# Nanobody design review: a bacterial HicB-like antitoxin

The target is a HicB-like antitoxin domain-containing protein from bacteria.

Target sequence: MRYKIVFEWDEGDGGFTVTVPALPGCITEGDTIEEALVNAKEAIRGYLKALEIQGKPIPQSDAIPFEKQELVINI

Starting nanobody, numbered sequentially along the chain: QVQLVESGGGLVQAGGSLRLSCAASGSTFSIIITGWYRQAPGKERELVAAISGDGRSKYYADSVKGRFTISRDNAKNTVYLQMNSLKPEDTAVYYCAAYLRGSNGPYWGQGTQVTVSS

Here is the predicted structure of the unmutated complex.
Amino acid sequence: MRYKIVFEWDEGDGGFTVTVPALPGCITEGDTIEEALVNAKEAIRGYLKALEIQGKPIPQSDAIPFEKQELVINI
Amino acid sequence: QVQLVESGGGLVQAGGSLRLSCAASGSTFSIIITGWYRQAPGKERELVAAISGDGRSKYYADSVKGRFTISRDNAKNTVYLQMNSLKPEDTAVYYCAAYLRGSNGPYWGQGTQVTVSS
Repeated sequence: MRYKIVFEWDEGDGGFTVTVPALPGCITEGDTIEEALVNAKEAIRGYLKALEIQGKPIPQSDAIPFEKQELVINI
Repeated sequence: QVQLVESGGGLVQAGGSLRLSCAASGSTFSIIITGWYRQAPGKERELVAAISGDGRSKYYADSVKGRFTISRDNAKNTVYLQMNSLKPEDTAVYYCAAYLRGSNGPYWGQGTQVTVSS
């Protein structure tokens, strides 16, 4: 299962923020891209589990395999 | 394990403001997202706003953008929801939820009632 993630550099605090367009409110951050990626995987797993417990549908994968400006994360 | 206690709800006139607090205790350093949800009678619980563990990332539902502000005070392990320009349709029980690293799902508080009269 693949979800598009969006990294943004936060000039004020120094670090990356991460959002997941298919999962509203699934947000995290990290001081490096590697840390932000690890944190994003954990956030996605927790978010999807919460949807499952609530009985809500799991959003379909929205990643495009050859997208040049986006990162793809497997969970 | 975390425990979440909401406070700050109440009755307010339309156009008014309230600040909700979500105080966390326990394994608070494991929290990766704290979210505010609301549930009006007869409706499903909906995510209103969320903040990341260190506060750098924030999310707002379209219905509250520009009116609500989420923030956190890490020294107090407390997340706030400042609600301005309140409307009757904001009437709901507001819940905070914490998503922990490695957990099976969020921990929920018991909720705080917000009632906005016209």

Every structure and binding outcome here comes from prediction, not from experiment.

## 1. G105N

Predicted binding is reduced by G105N. The binder's Gly105, in CDR3, only grazes Lys49 on the target helix. The variant yields no reliable model of the complex, and so faint a starting contact does not explain why. The starting design remains the parent sequence.

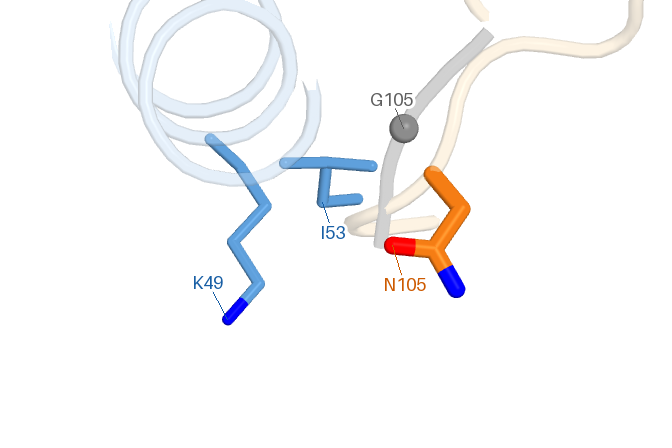
G105N near target Lys49 and Ile53, with the old side chain gray, the new one orange and target residues blue. Only one of the repeated predictions is pictured each time, with dashes for its possible hydrogen bonds; the text goes by what most predictions agree on, which may be fewer bonds.

## 2. S52T/K58R/G105L

The S52T/K58R/G105L variant is predicted to bind more weakly and is dropped. In CDR2, Ser52 rests against target Thr28 and hydrogen-bonds to Glu29, while Lys58 and CDR3's Gly105 are marginal contacts. All three side chains grow, so crowding is possible, but without a dependable pose no single mutation can be blamed.

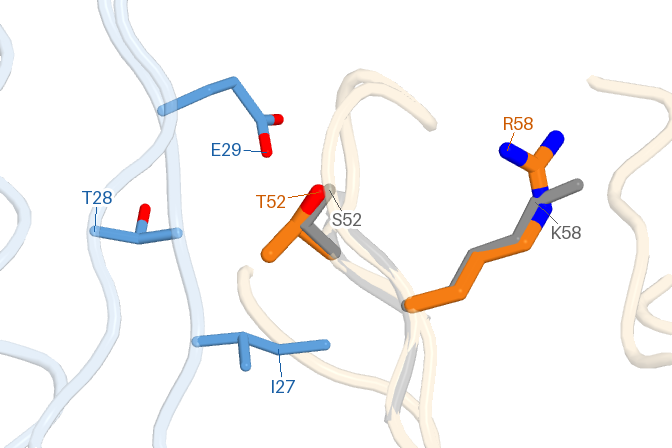
S52T/K58R overlaid on the parent's pose, with target Ile27, Thr28 and Glu29.

## 3. G53D

G53D reduces predicted binding. Gly53 of CDR2 brushes target Glu29, and the variant cannot be placed with confidence. A carboxylate here may repel that glutamate, or the loop may need glycine's flexibility. Gly53 stays.

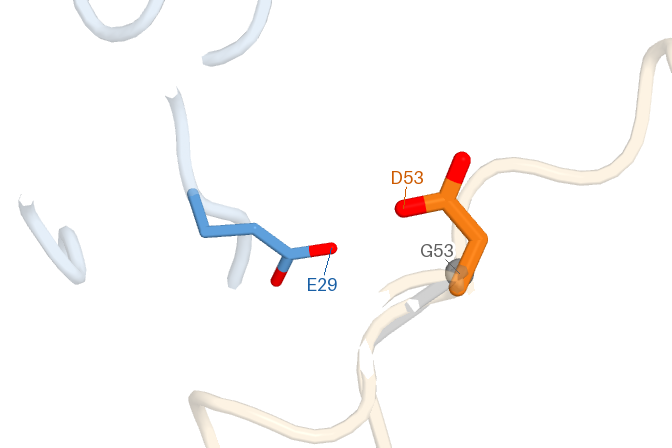
G53D overlaid on the parent's pose, beside target Glu29.

## 4. S52Y/G102R

With S52Y/G102R, predicted binding is reduced. The parent's Ser52 lies against target Thr28 and Glu29, and its CDR3 Gly102 makes a backbone hydrogen bond to target Glu42. No convincing complex emerges, perhaps because large side chains replace small ones so close to the target. Neither mutation is kept.

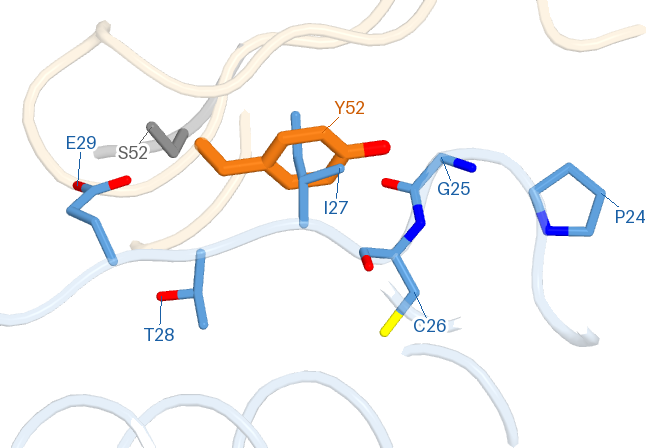
S52Y overlaid on the parent's pose, with target Pro24 through Glu29.

## 5. S52G

S52G leaves predicted binding essentially unchanged. The binder gives up its serine hydrogen bond to target Glu29 and its packing on Thr28, and the glycine only skims Ile27 and Glu29. The hydroxyl therefore appears dispensable. With nothing gained, the parent sequence keeps Ser52.

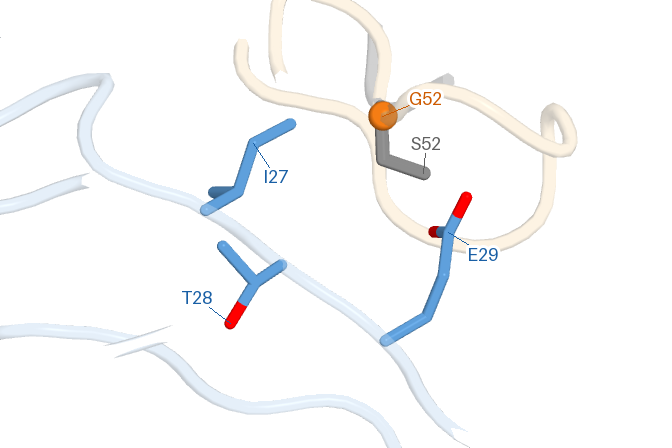
S52G beside target Ile27, Thr28 and Glu29.

## 6. I33N/D54E

Predicted binding is improved by I33N/D54E, which becomes the parent sequence. In CDR1, Ile33 lies against target Cys26 and Ile27, whereas Asn33 hydrogen-bonds to the Ile27 backbone. An amide is a natural partner for the exposed backbone of a strand.

In CDR2, Glu54 keeps the aspartate's backbone bond to target Glu29, but its negative charge is now near Asp31 as well as Glu29. The binder's Leu47 and Ala50 settle onto target Gly25 and Ile27, and its Arg56 loses a bond to Gly14. Asn33 is the more plausible contributor, though this step does not separate the mutations.

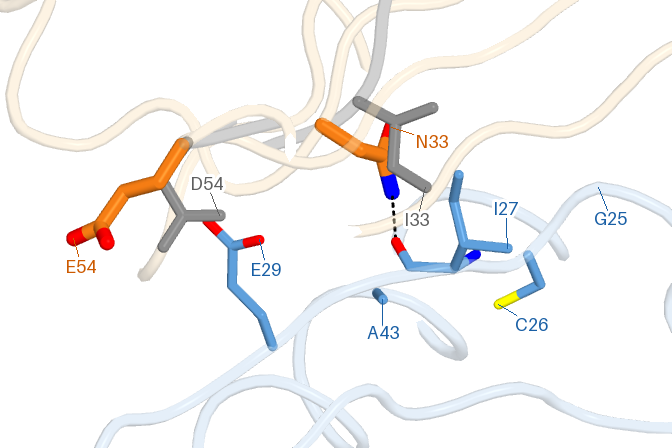
I33N/D54E with target Gly25, Cys26, Ile27, Glu29 and Ala43.

## 7. S57I

The S57I variant is predicted to bind more tightly and is carried forward. This CDR2 position touches Thr17 and Ile27 on the target's strands both before and after, but a branched hydrocarbon probably covers their nonpolar surfaces better than serine can. Next door, the binder's Arg56 trades contacts with target Asp13 and Gly30 for a salt bridge to Glu29 and a restored bond to the Gly14 backbone.

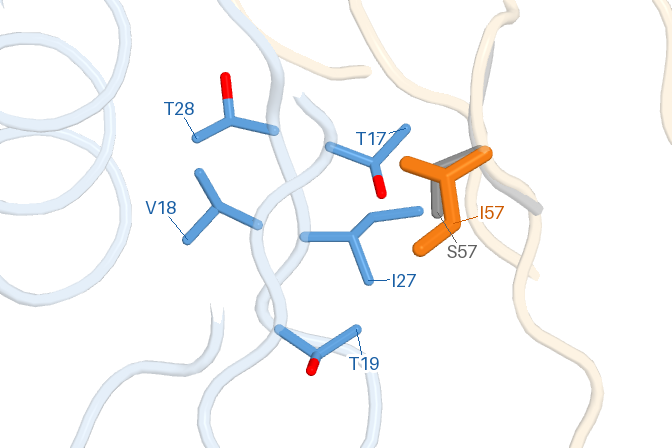
S57I with target Thr17, Val18, Thr19, Ile27 and Thr28.

## 8. A50Y/R56E

A50Y/R56E sharply reduces predicted binding and is discarded. In the parent's CDR2, Ala50 sits against target Ile27, and Arg56 forms salt bridges with Glu29 and Asp31. The variant has no trustworthy pose. Reversing the charge would turn those attractions into repulsion, and tyrosine may not fit where alanine does. Either could account for the loss.

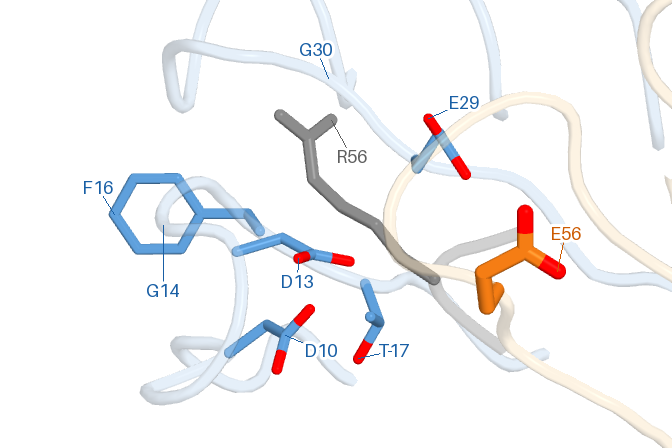
R56E overlaid on the parent's pose, with target Asp10, Asp13, Gly14 and Glu29.

## 9. I32V/G105N/P106L

Predicted binding improves with I32V/G105N/P106L, the new parent sequence. Val32 in CDR1 keeps the backbone bond to target Thr28 and the contact with Ala43, but no longer reaches Asn39 or Glu42. In CDR3, Leu106 extends proline's contact with target Lys49 to Ala50, a nonpolar spot on the helix that should suit leucine. Framework Tyr37 also reaches target Ala50.

Asn105 makes no consistent contact. Since G105N alone is unfavorable in step 1, either its effect depends on the surrounding sequence or the other mutations outweigh it.

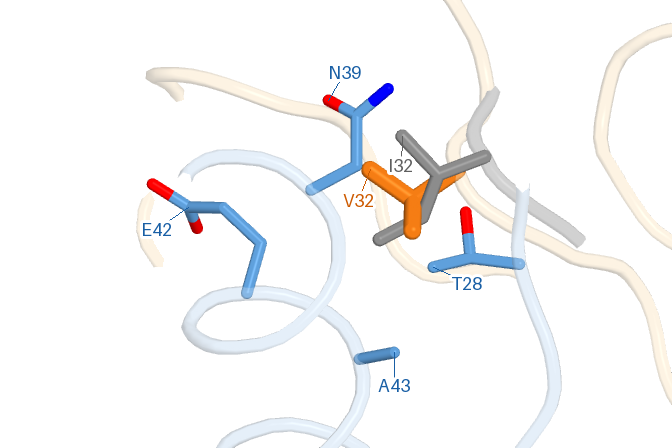
I32V with target Thr28, Asn39, Glu42 and Ala43.

## 10. V32I/I57S/K58T

The V32I/I57S/K58T variant is predicted to bind far more weakly and is set aside. The binder's Ile32 regains target Asn39 and Glu42 but loses the backbone bond to Thr28. Ser57 holds Thr17 without Ile27, and the binder's Arg56 loses its salt bridge to Glu29. Position 58 stays peripheral. The result agrees with step 7 on the value of Ile57, although the other mutations may share the cost.

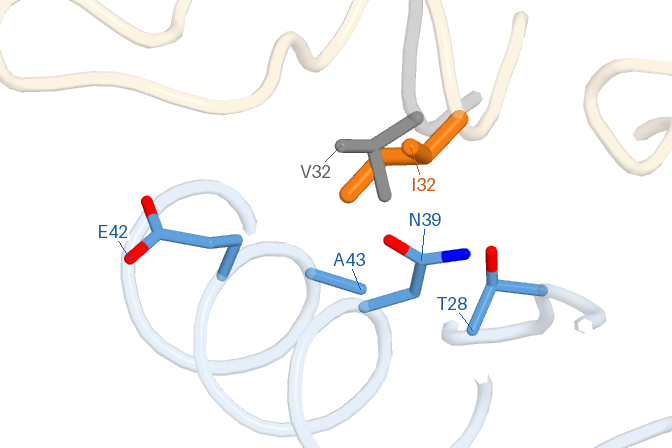
V32I with target Thr28, Asn39, Glu42 and Ala43.

## 11. A50L/K58F

Predicted binding is greatly reduced by A50L/K58F, so the parent sequence stands. In CDR2, Ala50 lies against target Ile27 and Lys58 hardly meets it. The variant gives no credible pose. As in step 8, a larger residue at binder position 50 accompanies a large loss, which suggests limited room, but both steps include a second mutation.

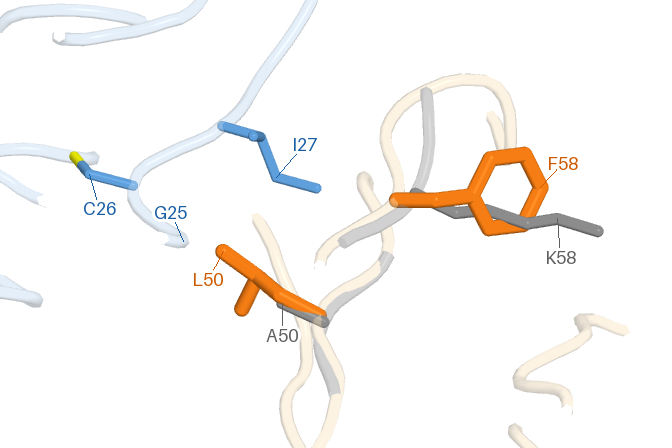
A50L/K58F overlaid on the parent's pose, with target Gly25, Cys26 and Ile27.

## 12. Y99I

Y99I improves predicted binding and is adopted. Tyr99 of CDR3 lies across Glu42, Arg45 and Gly46 of the target helix, while Ile99 covers Glu42, Ala43 and Gly46. Alanine and glycine leave a low, nonpolar patch on the helix, and a compact aliphatic side chain probably fits it better than a phenol ring.

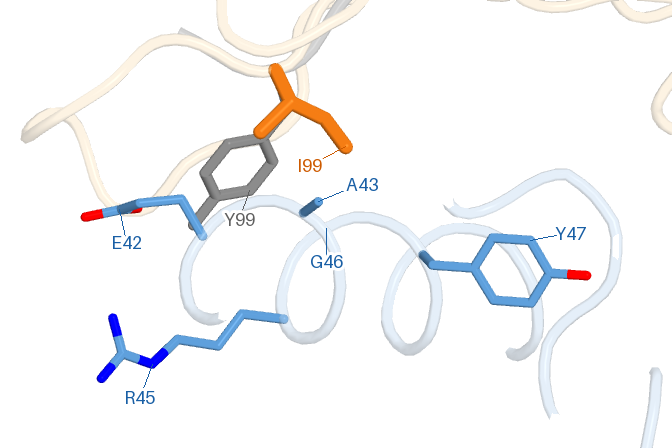
Y99I with target Glu42, Ala43, Arg45, Gly46 and Tyr47.

## 13. E54Q/S103A

The E54Q/S103A variant is predicted to bind more tightly and becomes the parent sequence. The binder's Gln54 keeps the packing and backbone bond to target Glu29 while removing a negative charge beside an acidic patch. In CDR3, Ser103 has no lasting contact, but the Ala103 backbone hydrogen-bonds to target Arg45 and Lys49.

Its neighbors engage the helix too: Arg101 bonds to target Asn39, Gly102 to Arg45, and Asn105 to the Glu42 backbone, although Ile99 loses some packing. Charge relief and a better-seated loop are both reasonable explanations.

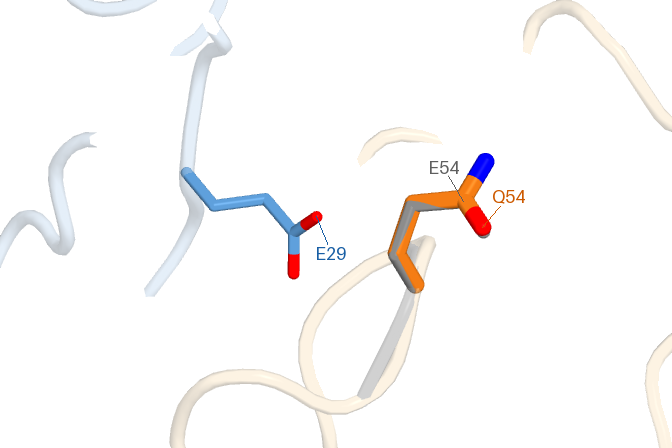
E54Q beside target Glu29.

## 14. Q54Y/A103T

Q54Y/A103T reduces predicted binding and is not kept. The binder's Tyr54 contacts target Glu29 much as glutamine does. Thr103, however, loses the backbone bonds to target Arg45 and Lys49 and only grazes Glu42, while Gly102 and Asn105 also lose bonds to the helix. The contacts point toward position 103, where a branched side chain may disturb the loop's shape.

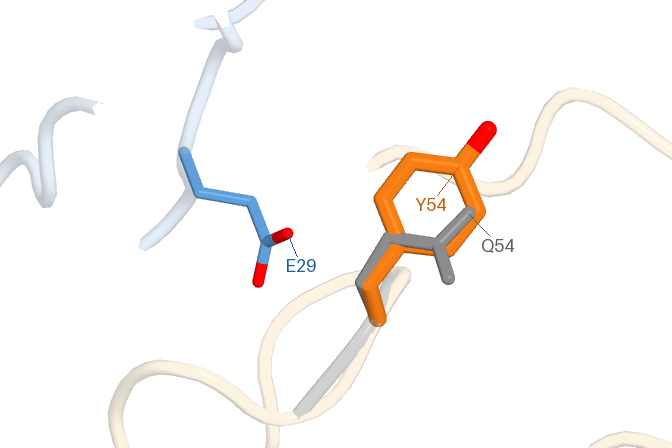
Q54Y beside target Glu29.

## 15. V32I/N33D/N105Y

With V32I/N33D/N105Y, predicted binding is reduced by a wide margin, and the variant is dropped. In the parent, Asn105 hydrogen-bonds to target Glu42 and Lys49 and leans on Arg45, whereas Tyr105 holds no stable contact. The binder's Ile32 also disengages, and Asp33, which lacks asparagine's side-chain donor, swaps the Ile27 backbone bond for one to Thr28. Ile99 and Arg101 lose helix contacts as well, so the damage is too widespread to assign to one mutation.

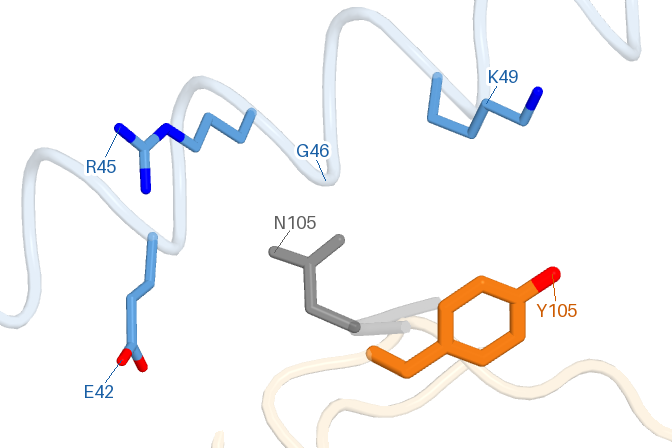
N105Y with target Glu42, Arg45, Gly46 and Lys49.

## 16. S52G/R101I

Predicted binding is about unchanged with S52G/R101I, and the parent sequence is retained. Gly52 again gives up the bond to target Glu29. In CDR3, Ile101 still lies against target Glu42 but cannot make arginine's bond to Asn39. These polar contacts seem expendable, although new packing by the binder's Val32 and Arg56 may offset their loss.

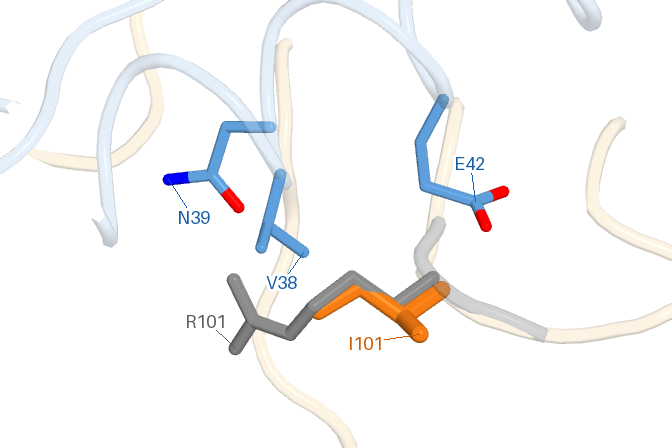
R101I with target Val38, Asn39 and Glu42.

## 17. Y59R/G102S

Y59R/G102S leaves predicted binding much the same and is not adopted. Tyr59 of CDR2 spans target Pro24, Gly25 and Ile27, while Arg59 touches only Ile27. Ser102 preserves the backbone bond to target Arg45, as a side-chain change can, though Ala103 loses its bond to Lys49. The tyrosine's wider coverage apparently adds little.

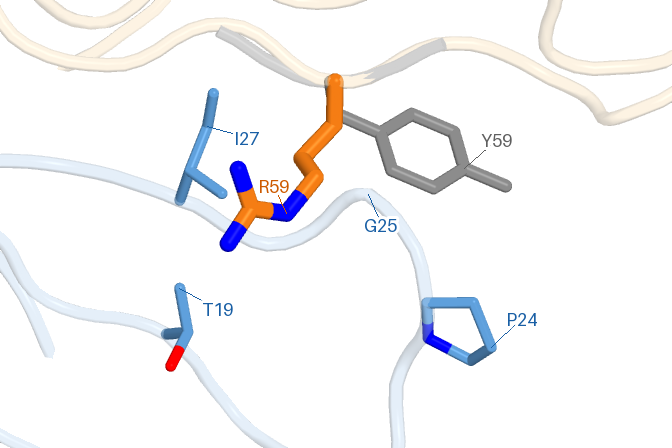
Y59R with target Thr19, Pro24, Gly25 and Ile27.

## 18. G55K/I57F/N105D

The G55K/I57F/N105D variant is predicted to bind much more weakly and is rejected. CDR2 makes new contacts: Lys55 forms a salt bridge with target Asp31 and a bond to the Gly14 backbone, and Phe57 adds Thr19. Yet the binder's Arg56 shifts toward Asp13 and loses its hydrogen bonds to Gly14 and Glu29.

In CDR3, Asp105 loses the bonds to target Glu42 and scarcely reaches Lys49, probably because a carboxylate cannot donate hydrogen bonds and repels glutamate. The new contacts do not appear to repay those they displace.

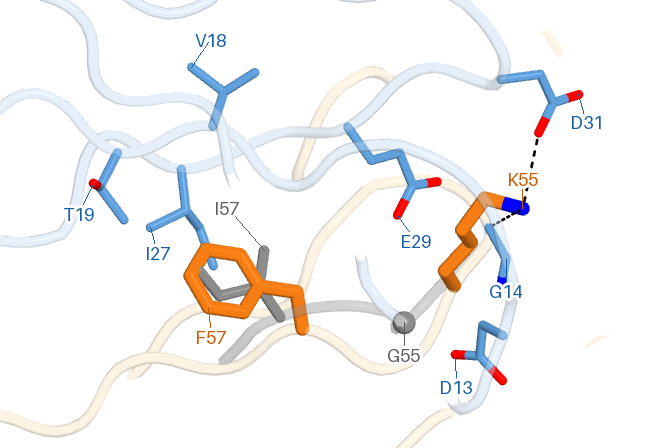
G55K/I57F with target Asp13, Gly14, Thr19, Ile27, Glu29 and Asp31.

## 19. V32L/L106T

Predicted binding is reduced by V32L/L106T, which is not carried forward. The binder's Leu32 keeps the backbone bond to target Thr28 but moves from Ala43 to Glu42. Thr106 gains a bond to the target's Gly46 backbone and gives up packing on Lys49. Gly102 and Ala103 lose their bonds to target Arg45, suggesting that one or both mutations unseat CDR3.

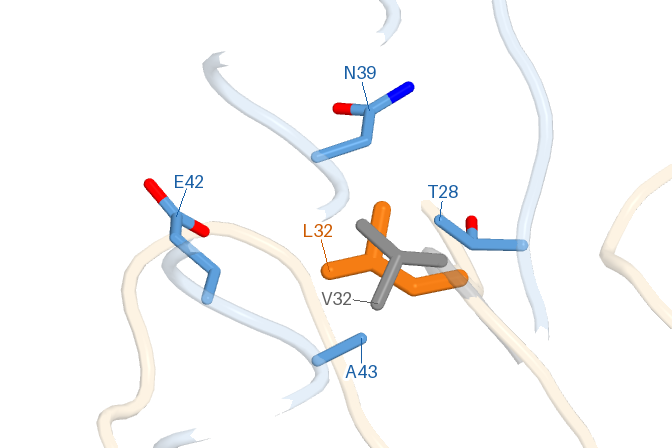
V32L with target Thr28, Asn39, Glu42 and Ala43.

## What this target wants from a binder

The best design comes from step 13 and is predicted to bind far more tightly than the start, with a confidently modelled interface. It carries I32V/I33N/D54Q/S57I/Y99I/S103A/G105N/P106L.

Final sequence: QVQLVESGGGLVQAGGSLRLSCAASGSTFSIVNTGWYRQAPGKERELVAAISGQGRIKYYADSVKGRFTISRDNAKNTVYLQMNSLKPEDTAVYYCAAILRGANNLYWGQGTQVTVSS

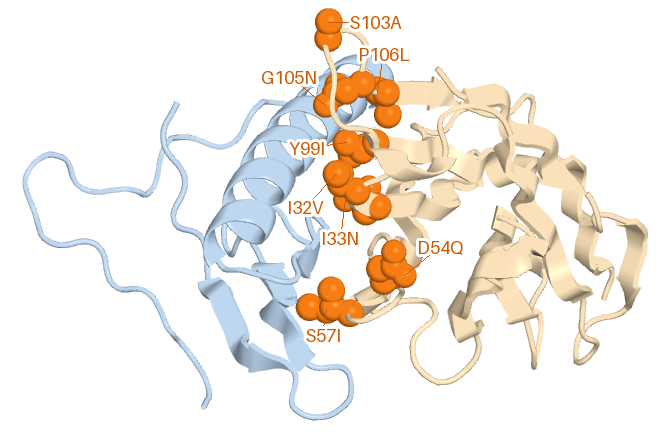
The final complex, with the target pale blue, the binder pale orange and side chains that differ from the start as orange spheres.

Along the target's strands, the predictions favor backbone hydrogen bonds backed by compact hydrophobic packing. The binder's Val32 and Asn33 engage target Thr28 and Ile27, and its Ile57 covers Thr17 and Ile27. At the acidic patch of target Glu29 and Asp31, they favor a positive Arg56 with a neutral Gln54 beside it.

On the target helix, the predictions favor aliphatic residues over the small side chains: Ile99 on target Gly46, and Leu106 on target Ala50. Between them, a small Ala103 lets the CDR3 backbone meet target Arg45 and Lys49, and the Asn105 amide links Glu42 and Lys49. Only Ile57 and Ile99 show their predicted benefit as single mutations, so the other preferences are inferred from combinations.

Binder positions 52, 59, 101 and 102 tolerate some substitutions. The predictions argue against acidic residues at 53, 56 and 105, added bulk at 32, 50, 52 and 103, and new contacts that come at the expense of Arg56 or CDR3's hydrogen bonds to the helix.